# Side-chain substitutions in a nanobody against a DUF6429 protein

A surface rich in charged side chains poses a chemical problem for a binder. Charges give up favorable contact with water when they are buried, so the binder must offer polar partners in return while also fitting the nonpolar patches between them. The site considered here, on a bacterial DUF6429 domain-containing protein, was such a surface: largely helical, with glutamates and lysines lying beside leucine and isoleucine.

Target sequence: MKYNEEKVDRAALAILLLNYDEQTGRSWKSLPWEITDRLFRAELISDPKSKNQSVILTELGLQKAKEIMAKDFEVKS

Starting nanobody (VHH): QVQLVETGGGLVQAGGSLRLSCAASGNTFNINVMGWYRQAPGKQRELVAAITKRGAIIYADSVQGRFTISRDNAKNAVYLQMNSLTPEDTAVYFCNAQEEDPRTKRPGPPYWGQGTQVTVSS

Backbone model:
């Protein structure tokens, strides 16, 4: 089955925000390689090829993840 | 230690275009991400677009394809070309600059401009 890569990457970035540790700036990178590679190439996360099991959410990535979360996932008040 | 000055706002008819400019001054060495947020009355401030020194770009979904962000690193300036404007784009637009710690890559303090009004009439 073929998936819409853009929508998959949006969901992945939102999941990374949910796992985001404000003290370290890091989130677990347990996602398929092709997804983390696309996010890295867009400067949304740090290099997923590192030995660390987490990645840094870049400032650009954090800004986009927050916009996605607010638009698509927050319970409206 | 960083000051942001926006220009280019105003009144425009629906379907029209505006170009916003923002210049950063002061200690801009560690500024990586610059961009634009907007706030309509009664709403929360929301991302419009952002760009890094290397040219990576994000847009809010609502402006994708209509707005173009660009940057002049030598002038520490960021620009927002707004085309195909609708009344829903009416807001105060704020320039934003974000420091990045050069060692850790962690975000530092944000800086905000005073905002420029954009009003799109039907």
């Amino acid at each position: 089955m073929k998936y819409n890569e853009e929508k998959v990457d949006r969901a992945a970035l939102a999941i990374l925000l949910l796992n985001y540790d404000e003290q370290t700036g890091r989130s677990w990178k347990s996602l398929p390689w092709e997804i983390t590679d696309r996010l890295f190439r867009a400067e949304l996360i740090s290099d997923p090829k590192s030995k660390n099991q987490s990645v840094i959410l870049t400032e650009l990535g954090l800004q986009k993840a927050k916009e996605i979360m607010a638009k698509d996932f927050e319970v409206k008040s | 230690q960083v000051q942001l000055v926006e220009t280019g706002g105003g009144l425009v008819q629906a379907g029209g275009s505006l170009r916003l400019s923002c210049a950063a001054s002061g200690n801009t060495f560690n500024i990586n991400v610059m961009g634009w947020y907007r706030q309509a009355p009664g709403k929360q401030r929301e991302l419009v677009a952002a760009i890094t020194k290397r040219g990576a770009i994000i847009y809010a979904d609502s402006v994708q394809g209509r707005f173009t962000i660009s940057r002049d690193n030598a002038k520490n300036a960021v620009y927002l070309q707004m085309n195909s404007l609708t009344p829903e784009d009416t807001a105060v637009y704020f320039c934003n600059a974000q420091e990045e710690d050069p060692r850790t890559k962690r975000p530092g303090p944000p800086y905000w401009g005073q905002g420029t009004q954009v009003t799109v009439s039907s």

The structures and binding effects described here all came from computation, and none was measured. Residues are numbered sequentially along each chain, without an antibody numbering scheme, and belong to the nanobody unless assigned to the target.

In the starting model, CDR2 lay against target Glu43 and Leu60, while CDR1 and CDR3 met target Glu59. The framework also took part: Tyr37 hydrogen-bonded to target Gln63, and Asp61 formed salt bridges with target Arg10, Lys64 and Lys71. Each candidate was made from the current lead, the best design up to that point, and compared with it.

## Val33 to Thr

Replacing Val33 in CDR1 with threonine gave a predicted gain. Both side chains rested against target Glu59, and Thr52 in CDR2 picked up packing against target Glu43. Threonine keeps the branched shape of valine but exchanges a methyl for a hydroxyl, which probably made it a better neighbor for a carboxylate. This candidate became the current lead.

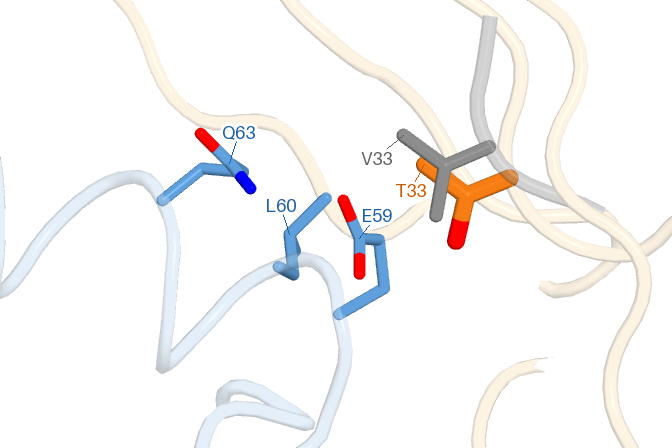
Val33 to Thr near target Glu59, Leu60 and Gln63, with the old side chain gray, the new one orange and target residues blue. In every panel, a dashed line is a polar contact in that particular model; the text goes by what most predictions agree on, which may be fewer bonds.

## Arg106 to Leu

With leucine in place of Arg106 in CDR3, the candidate ranked far lower. Arginine had hydrogen-bonded to the backbone of target Gln23 and leaned on target Thr24. A leucine side chain cannot donate that bond, and the complex could no longer be modelled reliably. In this setting, the polar link to the target loop appeared to matter.

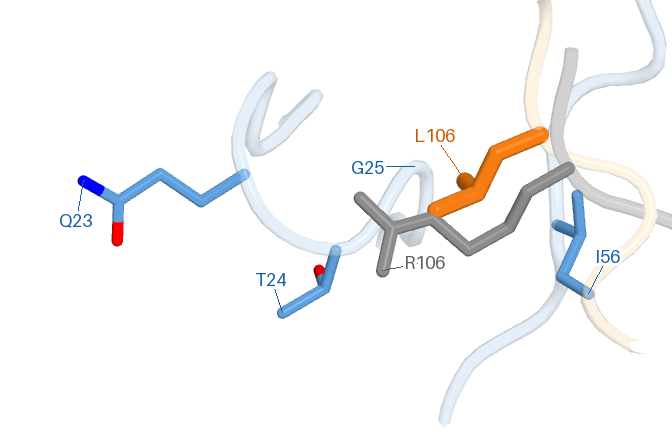
Arg106 to Leu, with target Gln23, Thr24, Gly25 and Ile56.

## Ala50 to Ile, Arg54 to Tyr and Gln98 to Arg

Changing Ala50 to Ile and Arg54 to Tyr in CDR2, along with Gln98 to Arg in CDR3, caused a large predicted loss. Ala50 had grazed target Leu60, Arg54 had grazed target Glu43, and Gln98 had rested on target Glu59. No dependable arrangement emerged for the new complex. Added bulk or the relocated positive charge may have been responsible, but the effects could not be separated.

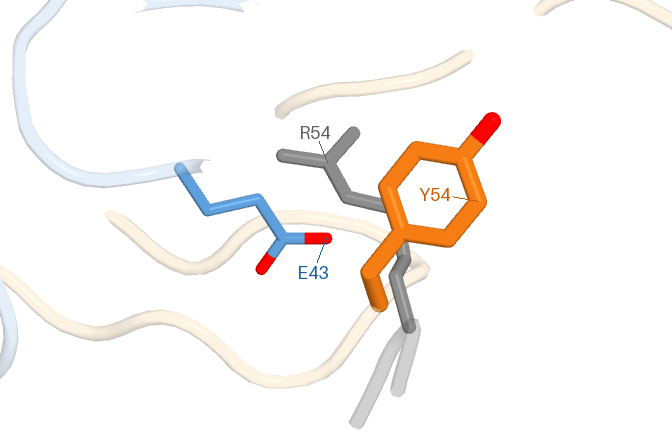
Arg54 to Tyr, with target Glu43.

## Ala56 to Gly

Glycine at CDR2 position 56 was inferior to alanine by the score. Alanine had packed against target Glu43, whereas glycine made a backbone hydrogen bond to it. The new bond apparently did not repay the loss of the methyl group, and glycine may also have loosened the loop.

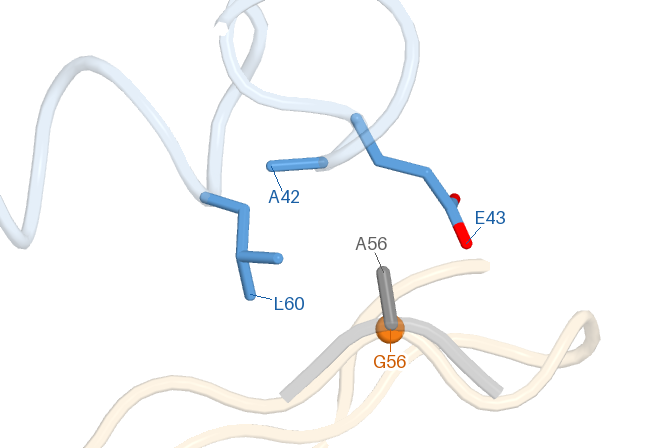
Ala56 to Gly, with target Ala42, Glu43 and Leu60.

## Thr52 to Ile

A large predicted loss followed the substitution of isoleucine for Thr52. Threonine had hydrogen-bonded to target Glu43 while fitting against both that residue and target Leu60. The isoleucine candidate could not be placed on the target with confidence. Removing the hydroxyl and adding bulk probably left the carboxylate crowded and short of a partner.

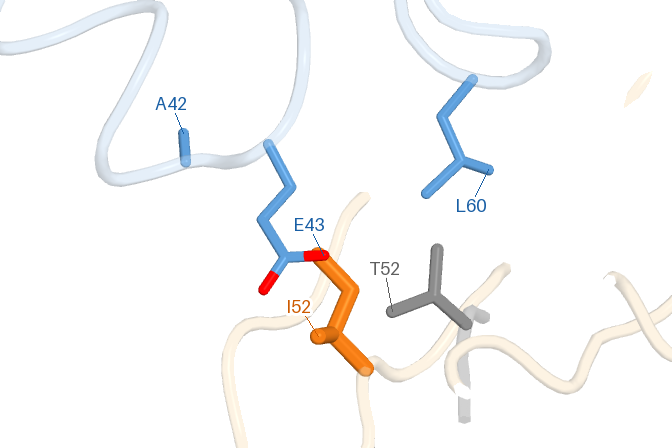
Thr52 to Ile, with target Ala42, Glu43 and Leu60.

## Arg106 to His

Histidine in place of Arg106 ranked lower. The arginine contacts with target Gln23 and Thr24 gave way to an uncertain binding geometry. Histidine can donate a hydrogen bond, but it is shorter and usually neutral, so it may have failed to reach the target backbone.

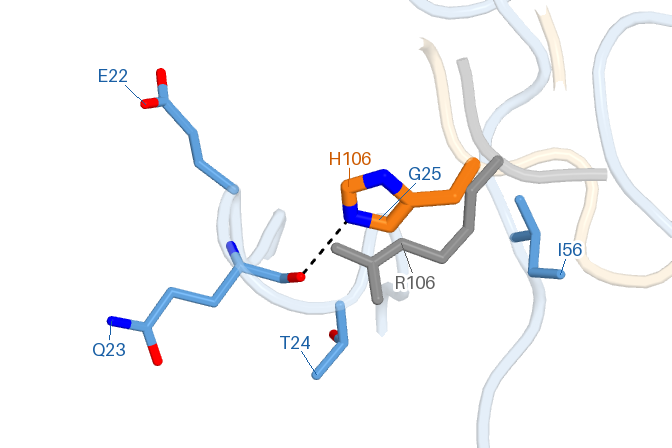
Arg106 to His, with target Glu22, Gln23, Thr24, Gly25 and Ile56.

## Gly55 to Phe

Introducing phenylalanine at Gly55 in CDR2 produced a predicted loss. Glycine had only brushed target Glu43, and the ring found no consistent contact with the target. Thr52 also lost its packing against target Glu43, suggesting that the substitution disturbed the loop without adding useful surface.

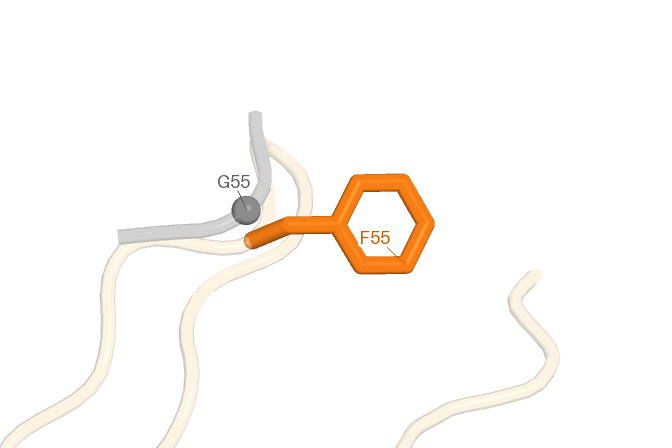
Gly55 to Phe, with no target residue near enough to be drawn.

## Arg106 to Lys

The conservative substitution of lysine for Arg106 was inferior by the score. Lysine kept the hydrogen bond to the backbone of target Gln23 and the contact with target Thr24, and Arg54 even gained packing against target Glu43. The contacts therefore did not explain the loss.

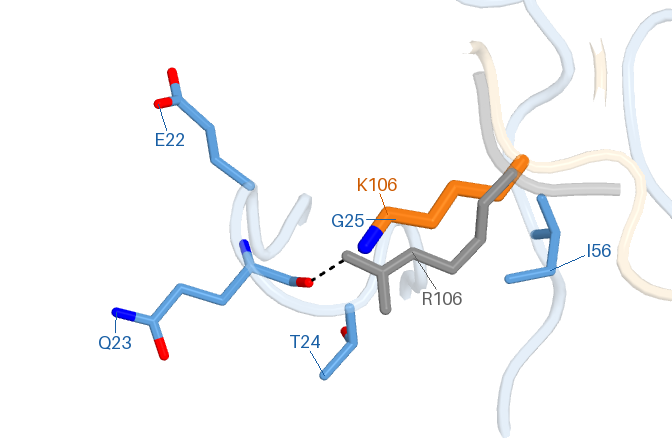
Arg106 to Lys, with target Glu22, Gln23, Thr24, Gly25 and Ile56.

## Arg54 to His

When Arg54 became histidine, the candidate ranked lower. Arginine had made only marginal contact with target Glu43, yet without it the model of the complex became unreliable. Electrostatic attraction acts beyond touching distance, so the positive charge may have been useful near this glutamate.

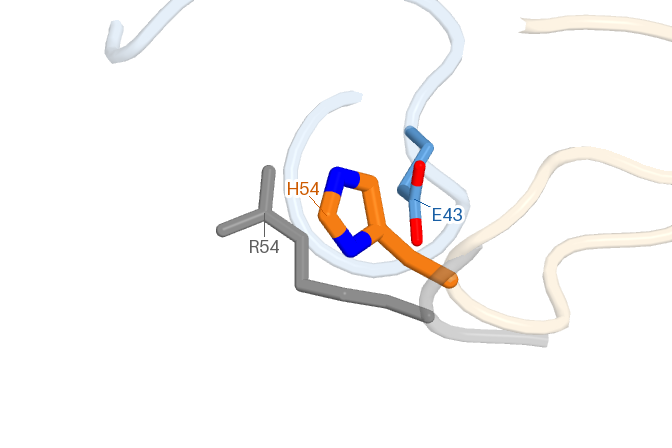
Arg54 to His, with target Glu43.

## Thr33 to Glu

Glutamate in place of Thr33 was far inferior by the score. Threonine had sat against target Glu59, and the new candidate had no well-defined position on the target. Repulsion between neighboring carboxylates was the likely cause, perhaps aggravated by the longer side chain.

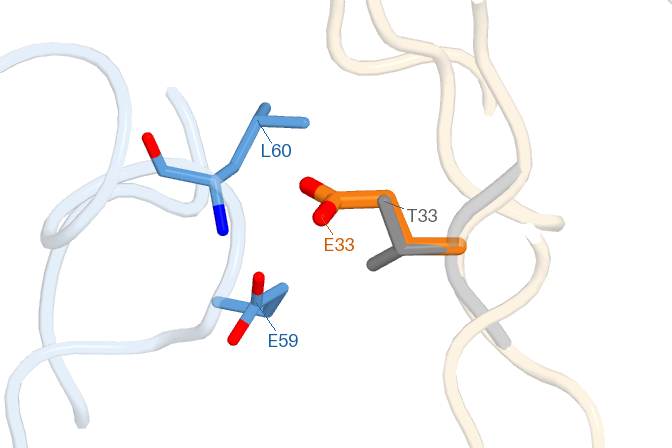
Thr33 to Glu, laid onto the earlier design's pose, with target Glu59 and Leu60.

## Arg54 to Trp, Ala56 to Ser and Lys105 to Tyr

Combining Arg54 to Trp and Ala56 to Ser with Lys105 to Tyr in CDR3 gave a large predicted loss. Arg54 had skimmed target Glu43, Ala56 had packed against it, and Lys105 had skimmed target Ile56. The new complex was too uncertain to interpret. Exchanging positive charges for aromatic rings may have weakened attraction to the acidic site, though no single substitution could be blamed.

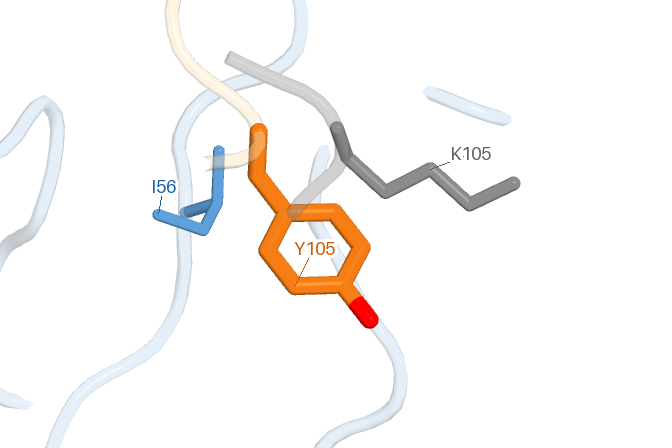
Lys105 to Tyr, laid onto the earlier design's pose, with target Ile56.

## Gln98 to His, Glu100 to Arg and Arg106 to Leu

The CDR3 candidate carrying Gln98 to His, Glu100 to Arg and Arg106 to Leu ranked higher and became the current lead. His98 lay against target Glu59, as glutamine had. Glu100 had lacked a stable contact, whereas Arg100 lightly touched target Glu43, Thr58 and Glu59. Leu106 gave up the arginine contacts with target Gln23 and Thr24 and settled against target Ile56. In CDR1, Asn32 and Thr33 gained hydrogen bonds to target Glu59.

Reversing the charge at position 100 plausibly suited the nearby glutamates, and leucine found a nonpolar partner, but the gain belonged to the set. Because Arg106 to Leu alone had ranked far lower, its effect evidently depended on the rest of the loop.

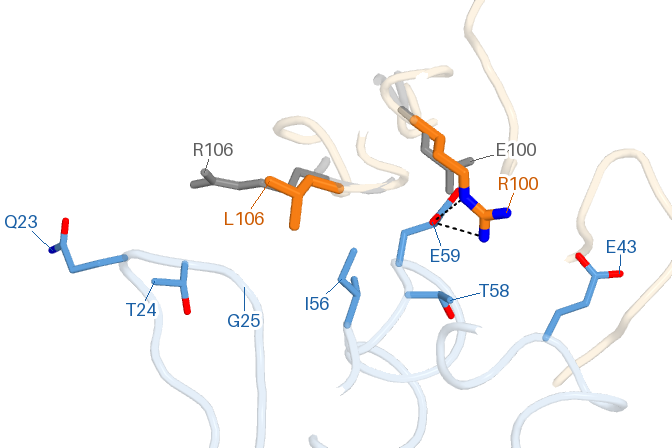
Arg106 to Leu and Glu100 to Arg, with target Gln23, Thr24, Gly25, Glu43, Ile56, Thr58 and Glu59.

## Arg100 to Tyr

Exchanging the new Arg100 for tyrosine led to a predicted loss. Of the light contacts with target Glu43, Thr58 and Glu59, only the last remained. Thr52 also lost its hydrogen bond and packing with target Glu43, and Tyr37 its packing against target Gln63. A positive charge near the glutamates seemed to help seat the wider interface in a way that a neutral ring did not.

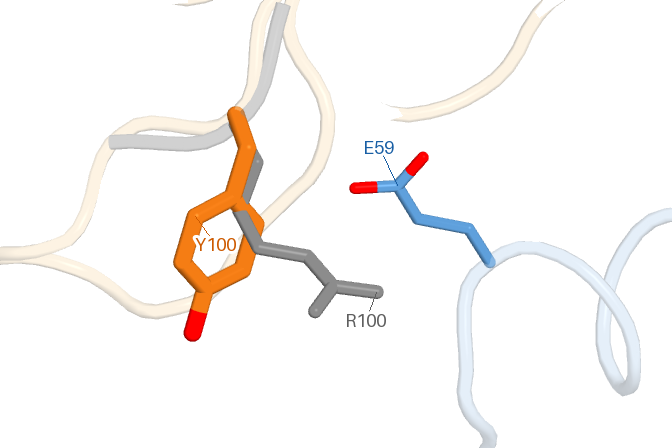
Arg100 to Tyr, with the old binder laid onto the new pose and target Glu59 drawn.

## Thr52 to Ser

Serine was superior to Thr52 by the score. It kept the hydrogen bond to target Glu43 while giving up packing against that residue and target Leu60. Arg100 now formed a salt bridge with target Glu43, although Thr33 lost its hydrogen bond to target Glu59. Taken with the isoleucine result, this suggested that the position needed a hydroxyl with little bulk around it. The candidate became the current lead.

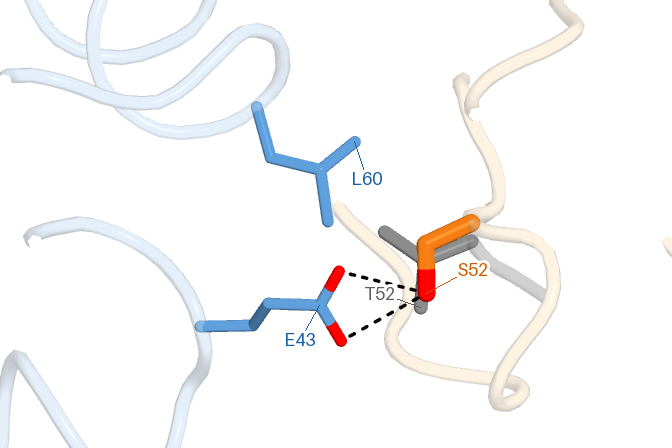
Thr52 to Ser, with target Glu43 and Leu60.

## Asn96 to His

The candidate with histidine in place of Asn96 in CDR3 ranked lower. Both side chains made only glancing contact with target Gln63. The larger ring added no interaction, and the contacts offered no clear reason for the loss.

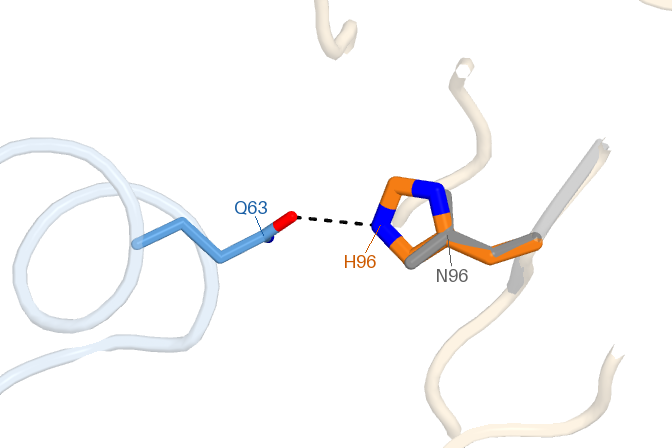
Asn96 to His, with target Gln63.

## Pro107 to Arg

Substituting arginine for Pro107 in CDR3 brought a large predicted loss. Proline had nestled against target Glu59, and its replacement left the binding geometry unresolved. Although arginine can pair with glutamate, the compact ring and its restraint on the backbone probably mattered more here.

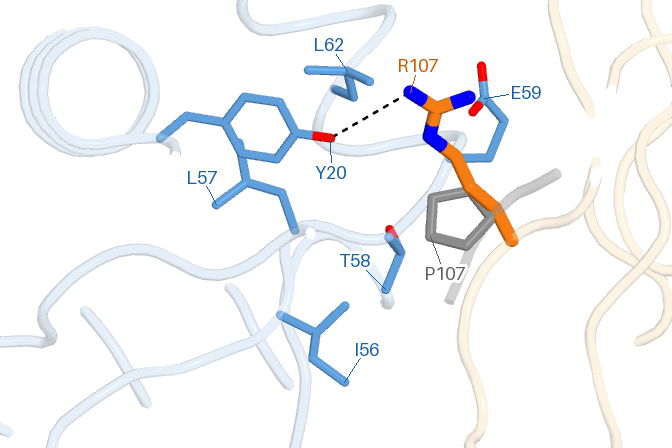
Pro107 to Arg, with target Tyr20, Ile56, Leu57, Thr58, Glu59 and Leu62.

## Thr33 to Asn

Asparagine at position 33 was inferior to threonine by the score. It stayed against target Glu59 and added a hydrogen bond to target Gln63, while Ser52 gained contact with target Leu60. Tyr37, however, lost its packing against target Gln63. That trade may have been unfavorable, with the branched shape of threonine fitting better than an amide.

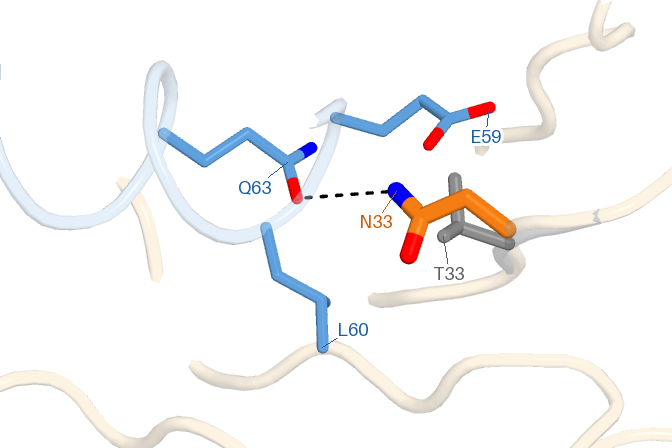
Thr33 to Asn, with target Glu59, Leu60 and Gln63.

## Ile51 to Val

Shortening Ile51 in CDR2 to valine left the ranking essentially unchanged. Each side chain only grazed target Leu60, so the extra carbon probably contributed little. The current lead kept isoleucine.

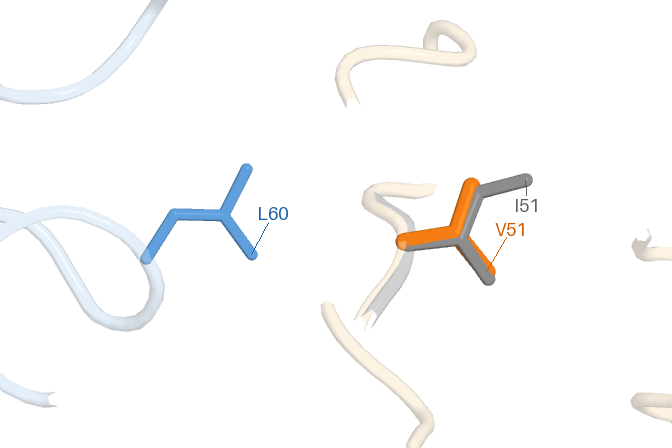
Ile51 to Val, with target Leu60.

## The resulting design

The best design overall was the Thr52 to Ser candidate, which also carried Val33 to Thr, Gln98 to His, Glu100 to Arg and Arg106 to Leu. It ranked far higher than the starting nanobody, although its interface was predicted with only moderate confidence.

Final sequence: QVQLVETGGGLVQAGGSLRLSCAASGNTFNINTMGWYRQAPGKQRELVAAISKRGAIIYADSVQGRFTISRDNAKNAVYLQMNSLTPEDTAVYFCNAHERDPRTKLPGPPYWGQGTQVTVSS

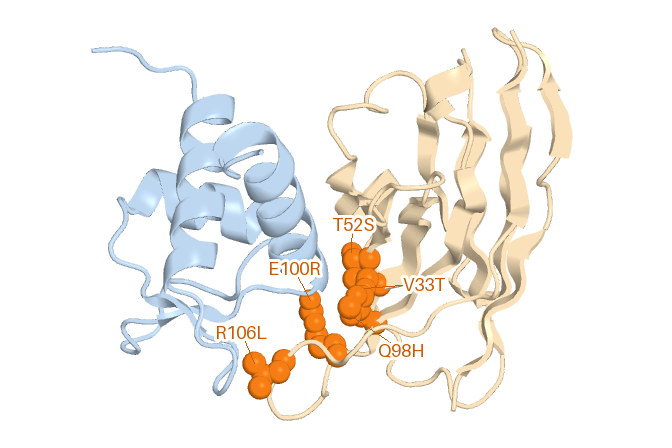
The final complex, with the target pale blue, the binder pale orange and side chains that differ from the start shown as orange spheres.

## What the predictions favored at this site

Target Glu43 and Glu59 organized much of the interface. The predictions favored arginine at position 100, which formed salt bridges with both in the final model. Near target Glu43, they favored a small hydroxyl at 52, alanine at 56 and arginine at 54. Near target Glu59, they favored threonine at 33 and proline at 107, accompanied by the hydrogen bond from Asn32 and packing from His98. Leu106 covered target Gly25 and Ile56, but was favored only together with His98 and Arg100; without them, arginine ranked highest.

The rest of the interface was present from the start and went untested. Ile58 lay across target Leu60, Gln63 and Lys64, Tyr37 hydrogen-bonded to target Gln63, Leu47 and Ala60 met target Glu67, and Asp61 paired with target Arg10, Lys64 and Lys71.

The predictions disfavored an acidic side chain at 33, bulky nonpolar residues at 52 or 55, neutral replacements for Arg54 or Arg100, and arginine in place of Pro107. An added hydrogen bond did not by itself ensure a predicted gain: the favored designs matched the target's charges while keeping side chains compact where the fit was close.